Student: A phenylalanine sits in a loop beside the otherwise largely helical site on our target, a STAS domain-containing protein from Nitrospirillum amazonense.

The target sequence is: MPKSSNDDVGKVVFEGARTLRNAEETHAALLSAMKAHAVLEIDCGALDEVDISFVQLLLAARKSARDAQRVLKLAQPVSGPLRDTLHRGGFLMTAELAAGVPAPADQTTDSDFWLHTEAR

The starting design, a 77-residue minibinder, is: SEEEEIEELIKELEELIKLIEEEAKRRPPRKRYREFVRAALRFAKQFLKEVKEKGESAELIKKFIFLLKIVLKEIEN

Backbone model:
Amino acid sequence: MPKSSNDDVGKVVFEGARTLRNAEETHAALLSAMKAHAVLEIDCGALDEVDISFVQLLLAARKSARDAQRVLKLAQPVSGPLRDTLHRGGFLMTAELAAGVPAPADQTTDSDFWLHTEAR
Amino acid sequence: SEEEEIEELIKELEELIKLIEEEAKRRPPRKRYREFVRAALRFAKQFLKEVKEKGESAELIKKFIFLLKIVLKEIEN
Repeated sequence: MPKSSNDDVGKVVFEGARTLRNAEETHAALLSAMKAHAVLEIDCGALDEVDISFVQLLLAARKSARDAQRVLKLAQPVSGPLRDTLHRGGFLMTAELAAGVPAPADQTTDSDFWLHTEAR
Repeated sequence: SEEEEIEELIKELEELIKLIEEEAKRRPPRKRYREFVRAALRFAKQFLKEVKEKGESAELIKKFIFLLKIVLKEIEN
């Protein structure tokens, strides 16, 4: 029997509250998963409370993964409390650009990370 | 006292915010990095404002300082 072909693709599921109060646990989970997997999918669909600390940790993990030439992505476009937190924080500005005005050449590519707005 | 501890923690937080600002200016960020730095500074300044206006436990301020140290490490690399 072949082993699972997805050994290099990990999944981390964050549920419940992900806030400053448990930021150290969130950071440790991301760090551990990134060490274990060349491609990491993060599922945030079951969160019921998020603050900007979680956003900061995801962005730091994304940069760290990129520096180590690993892939970190979200399992689906942001929704629920994470989306609300990103909206209040001003992270979701490129949604208006989908109306046919291309992003500037210096692009805030983080909207692709959050919203899956590009097919690449 | 806890009030004295909180004042020291606030000073450390202010110093970290300043260090992040200085490192970002000294080392121009890549374009896709800019949102990370901007978000970090916005969040830190808002947290500091809320601590000064509404108060916050020393424990949570320490956790925020931990978060900002992670941010600073990523900016320096």

How do they meet?

Tutor: That phenylalanine is the target's F91. The binder's second helix lies against it and reaches target I52, L59 and A60, while its third helix runs past target L20, E24, H27 and L57. All the structures and binding effects we discuss are computed predictions, not laboratory measurements.

Student: The first candidate combines F66Y and I70S in the third helix, where binder F66 rests on target E24 and binder I70 on target H27. Is it expected to keep, gain or lose binding?

Tutor: It is likely to lose binding, so the starting design stays. No reliable pose emerges to show new contacts. Both substitutions add polarity, which may disturb packing, but their effects cannot be separated.

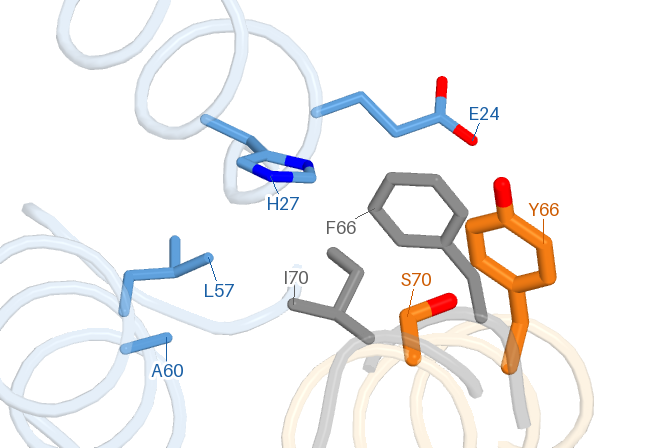
F66Y and I70S near target E24, H27, L57 and A60, with old side chains gray, new ones orange and target residues blue. In every panel, a dashed line is a polar contact in that particular model; a bond that most other predictions lack is treated as absent in the text.

Student: Binder F36, in the second helix, lies against target L59 and A60. Characterise the effect of F36Y.

Tutor: Unfavourable: predicted binding suffers, and the binder's placement is uncertain. Tyrosine adds only a hydroxyl, which may be poorly accommodated beside those nonpolar side chains.

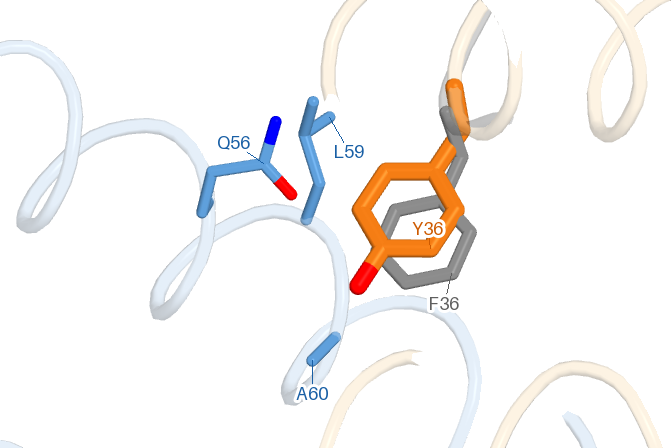
F36Y, laid onto the earlier design's pose, with target Q56, L59 and A60.

Student: Binder L67, in the third helix, nestles among target S53, Q56 and L57. Does L67E weaken binding?

Tutor: Yes, severely, according to the prediction. There is no dependable pose to inspect, but burying a carboxylate in place of leucine probably costs both hydration and hydrophobic contact.

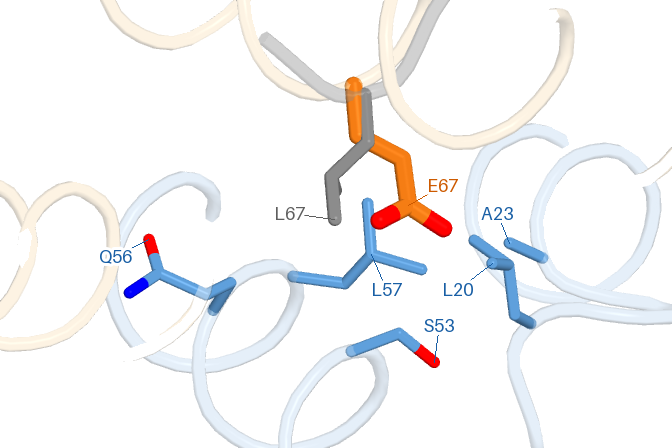
L67E, laid onto the earlier design's pose, with target L20, S53, Q56 and L57.

Student: Binder A40, in the second helix, only grazes target Q56. Tell me if A40R compromises binding.

Tutor: Yes, predicted binding is compromised. The new contacts are uncertain, though a long, charged arginine may simply lack room there.

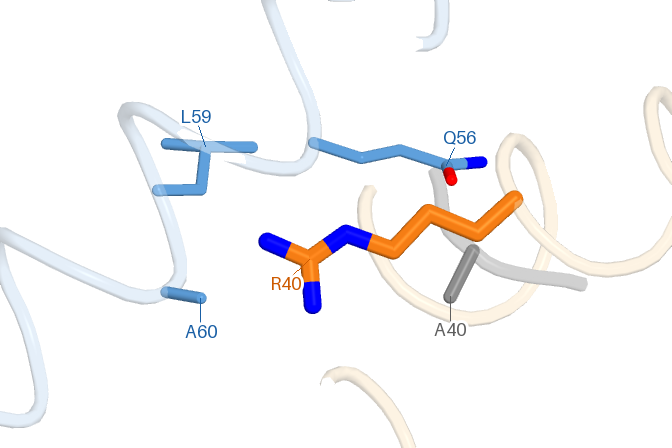
A40R with target Q56, L59 and A60.

Student: Next, A40V at that position comes with N77H at the binder's end, where asparagine brushes target K63. Should binding hold, rise or fall?

Tutor: It is likely to fall, leaving the starting design ahead. No convincing pose is found. Branched valine might crowd the interface or strain the helix, but the histidine could also be responsible.

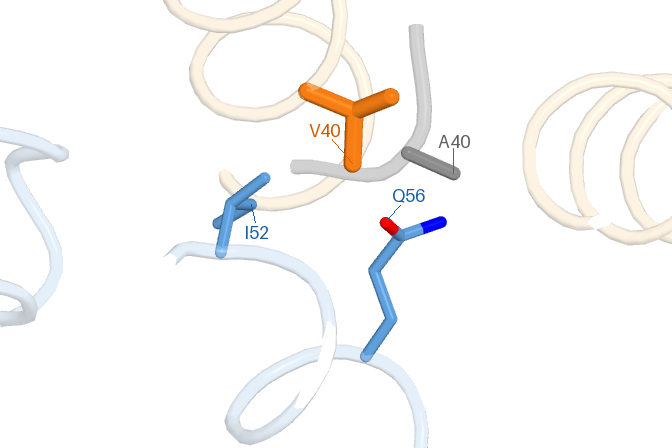
A40V with target I52 and Q56.

Student: Return to binder I70, which leans on target H27. What is the effect of I70Y?

Tutor: Very unfavourable: modelled binding suffers greatly. Without a trustworthy pose, I can only infer that the large ring fits poorly where isoleucine sits.

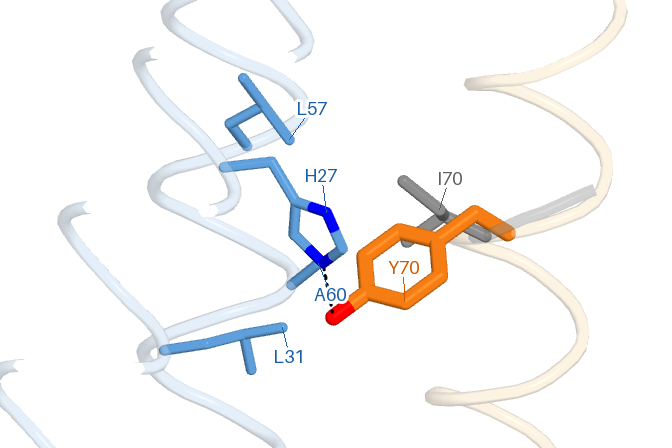
I70Y with target H27, L31, L57 and A60.

Student: Binder F64, in the third helix, touches target L20. Does F64M weaken binding?

Tutor: No, it is predicted to strengthen it greatly, and this becomes the best design so far. Methionine still touches target L20, and binder F43 gains contact with target D51. A flexible hydrophobic chain may let the helices settle better than the rigid ring does.

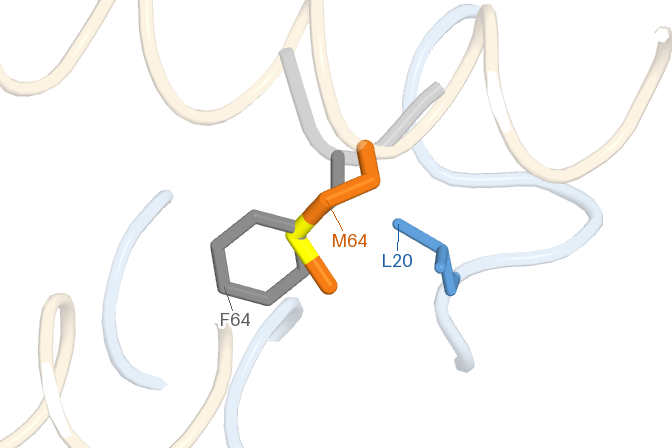
F64M with target L20.

Student: With F64M carried forward, take binder A40 and its light touch on target Q56 again. Tell me if A40G compromises binding.

Tutor: It doesn't; predicted binding strengthens, and A40G is kept. Glycine also just grazes target Q56, so the contacts don't explain the gain. Limited space is a plausible reading, consistent with the arginine and valine candidates.

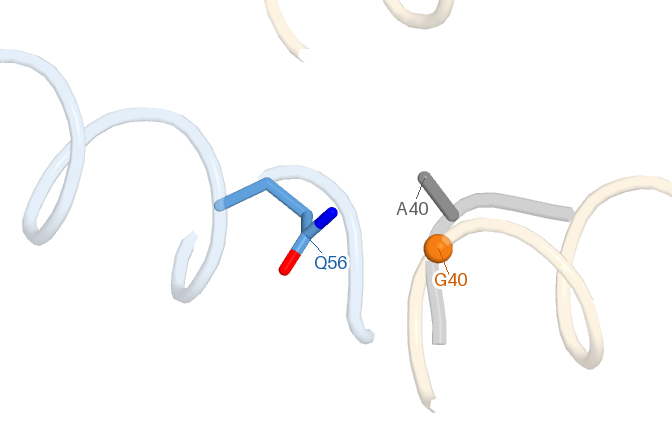
A40G with target Q56.

Student: In this design, binder L67 contacts target L20 as well as S53, Q56 and L57. Is L67E expected to keep, gain or lose binding here?

Tutor: It is likely to lose a great deal, so leucine stays. Glutamate reaches target L20 and S53 but no longer Q56 or L57, although binder F43 picks up target L20. Two large losses in different backgrounds suggest this spot needs a nonpolar side chain.

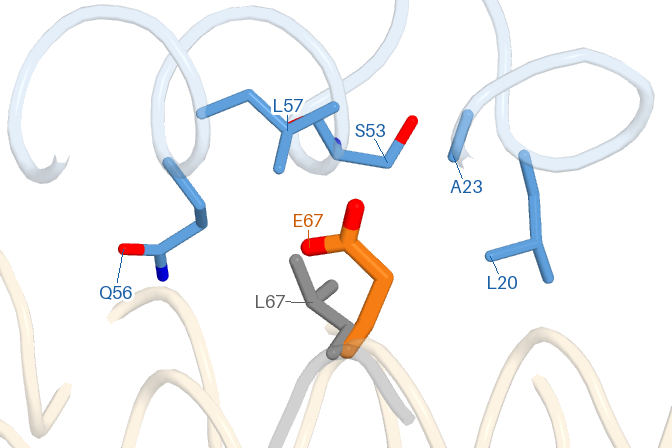
L67E with target L20, A23, S53, Q56 and L57.

Student: Binder K31, in the second helix, forms a salt bridge with target D106. Characterise the effect of K31R.

Tutor: Neutral: computed binding is about the same, and the substitution is not kept. Arginine only skims target D106, and binder Y33 loses its hydrogen bond to target R66. Those peripheral interactions may contribute little.

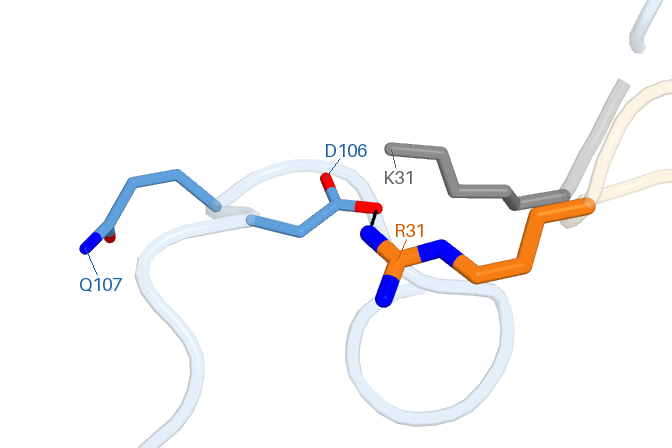
K31R with target D106 and Q107.

Student: The binder's own K63, in the third helix, lies across target L20 and R21 and forms a salt bridge with target E24. Does K63R weaken binding?

Tutor: Yes, the predicted loss is large. Arginine keeps the salt bridge and the contact with target L20, but lies against target E24 instead of R21. Charge alone seems insufficient: the broader guanidinium group may fit poorly beside the target's arginine.

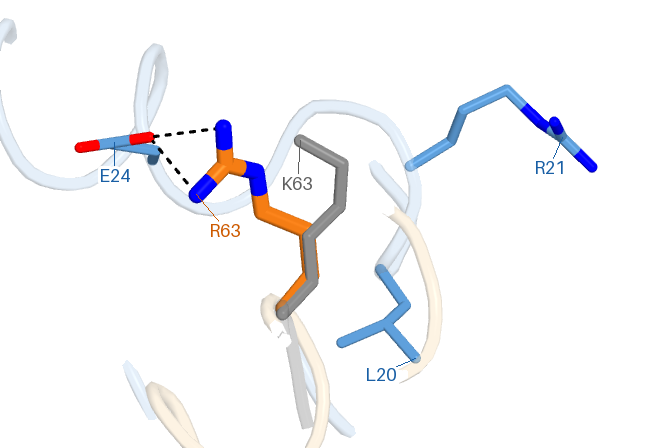
Binder K63R with target L20, R21 and E24.

Student: Binder F36 now touches target Q56 and L59, with a backbone hydrogen bond to the former, while binder L67 meets target L20, S53, Q56 and L57. Tell me if F36L with L67F compromises binding.

Tutor: Yes, modelled binding is badly compromised. The new leucine touches target Q56, L59 and F91 without that hydrogen bond, and the new phenylalanine keeps only target S53 and Q56. Binder E35 also parts from target F91, and binder F43 from target S53. Redistributing bulk probably spoils the fit, though neither substitution can be blamed alone.

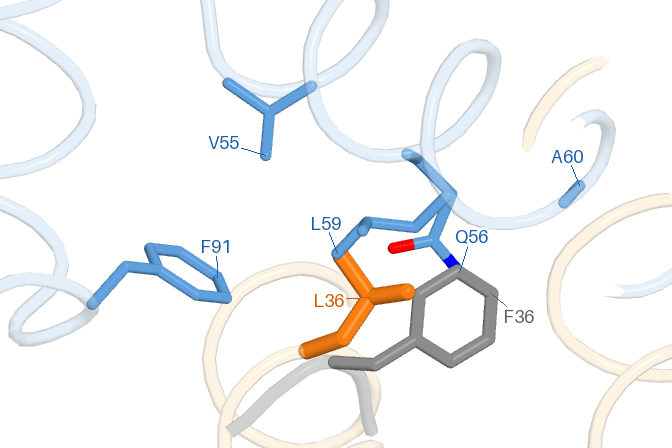
F36L with target V55, Q56, L59, A60 and F91.

Student: Binder F66 covers target E24 and H27 in the best design so far. Should F66M preserve, improve or reduce binding?

Tutor: It is likely to reduce it. Methionine touches target A23 and E24 but leaves H27. Binder L67 also loses target L20, and binder Y33 its hydrogen bond to target R66. The phenyl ring may help seat the third helix against the histidine.

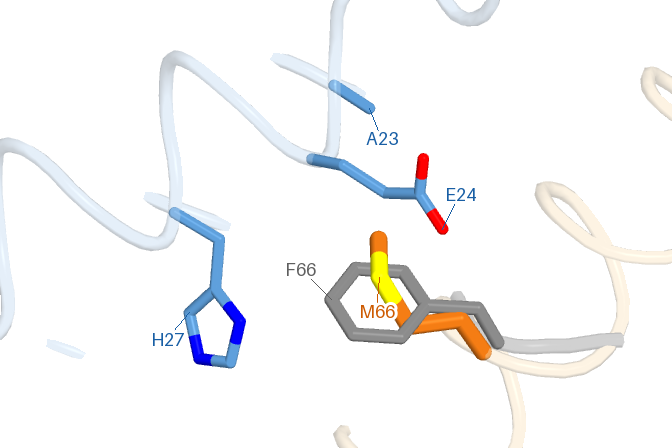
F66M with target A23, E24 and H27.

Student: Binder K31 pairs with target D106, while binder E74, in the third helix, touches target A60 and forms a salt bridge with target K63. Characterise K31R together with E74Q.

Tutor: Neutral: expected binding is essentially unaltered, and neither is carried forward. Arginine brushes target D106 and Q107, while glutamine rests on target A60 and K63. Both salt bridges disappear, which suggests neither is essential.

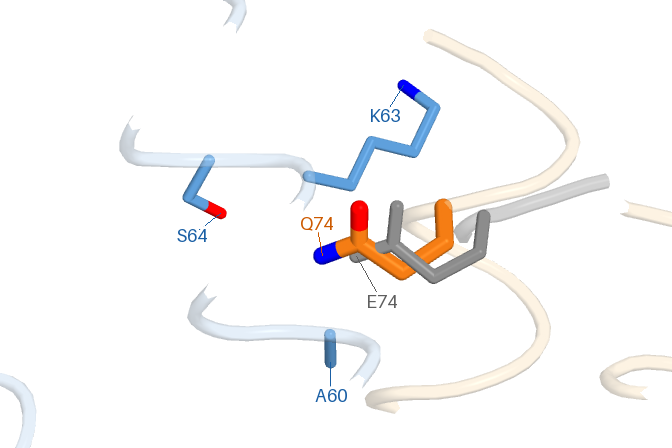
E74Q with target A60, K63 and S64.

Student: Binder E35 and A39, a turn apart in the second helix, both lean on target F91. Does E35R with A39S weaken binding?

Tutor: No, the pair is predicted to strengthen it, and both join the best design so far. Each still touches target F91, while arginine hydrogen-bonds to the backbone of target G90 and serine to target Q56. Binder R32 gains contact with target R66, binder F36 with target A60, and binder E74 a backbone hydrogen bond to target K63. Adding hydrogen bonds while preserving packing probably helps, but the credit belongs to the pair.

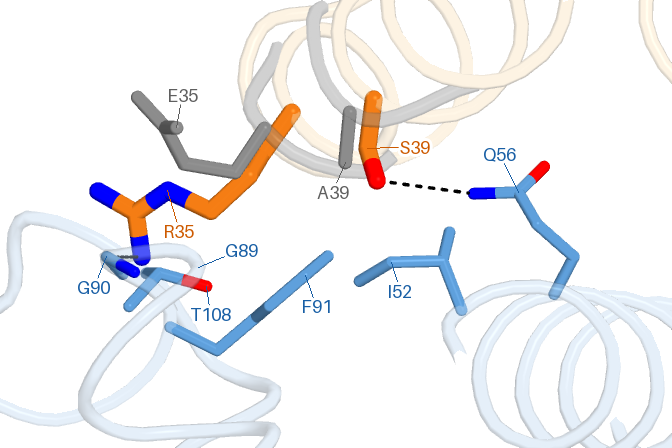
E35R and A39S with target Q56, G89, G90 and F91.

Student: Binder A44, also in the second helix, has no lasting contact with the target. Tell me if A44G compromises binding.

Tutor: No, predicted binding is intact, though no better, so alanine stays. Glycine makes no lasting contact either, which probably explains the indifference.

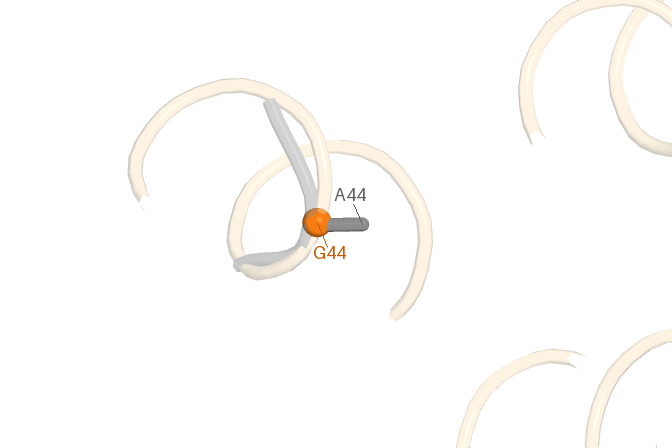
A44G, with no target residue close enough to be drawn.

Student: Which design is best overall?

Tutor: The one carrying F64M, A40G, E35R and A39S, which is predicted to bind far better than the start, with a confidently modelled interface.

Its sequence is: SEEEEIEELIKELEELIKLIEEEAKRRPPRKRYRRFVRSGLRFAKQFLKEVKEKGESAELIKKMIFLLKIVLKEIEN

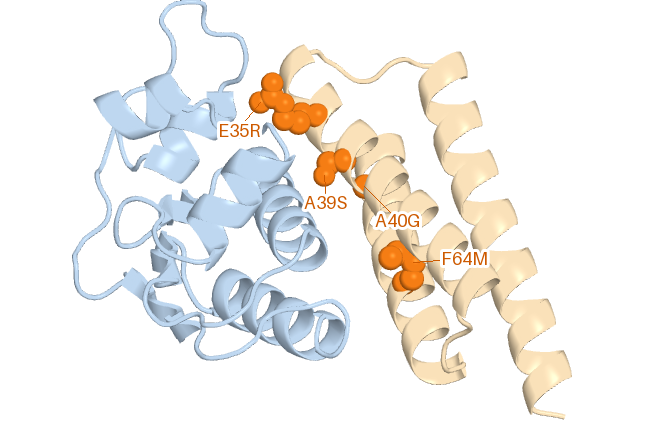
The final complex, with the target pale blue, the binder pale orange and side chains that differ from the start as orange spheres.

Student: What does this target want from a binder?

Tutor: The predictions favour closely fitted nonpolar side chains along two helices. On the binder's third helix, that means flexible M64 against target L20, L67 among target L20, S53 and L57, and F66 and I70 against target H27. At binder position 63, lysine is preferred to arginine for meeting target L20, R21 and E24.

On the second helix, they favour binder F36 over target Q56, L59 and A60, glycine at position 40, and the R35 and S39 pair, which flanks target F91 and hydrogen-bonds nearby. Binder F43 and F47 also line the interface, though no candidate tests them.

The predictions argue against a negative charge at binder position 67, tyrosine at 36 or 70, methionine at 66 and bulk at 40. The outer salt bridges from binder positions 31 and 74 appear to matter much less than the fit at the centre.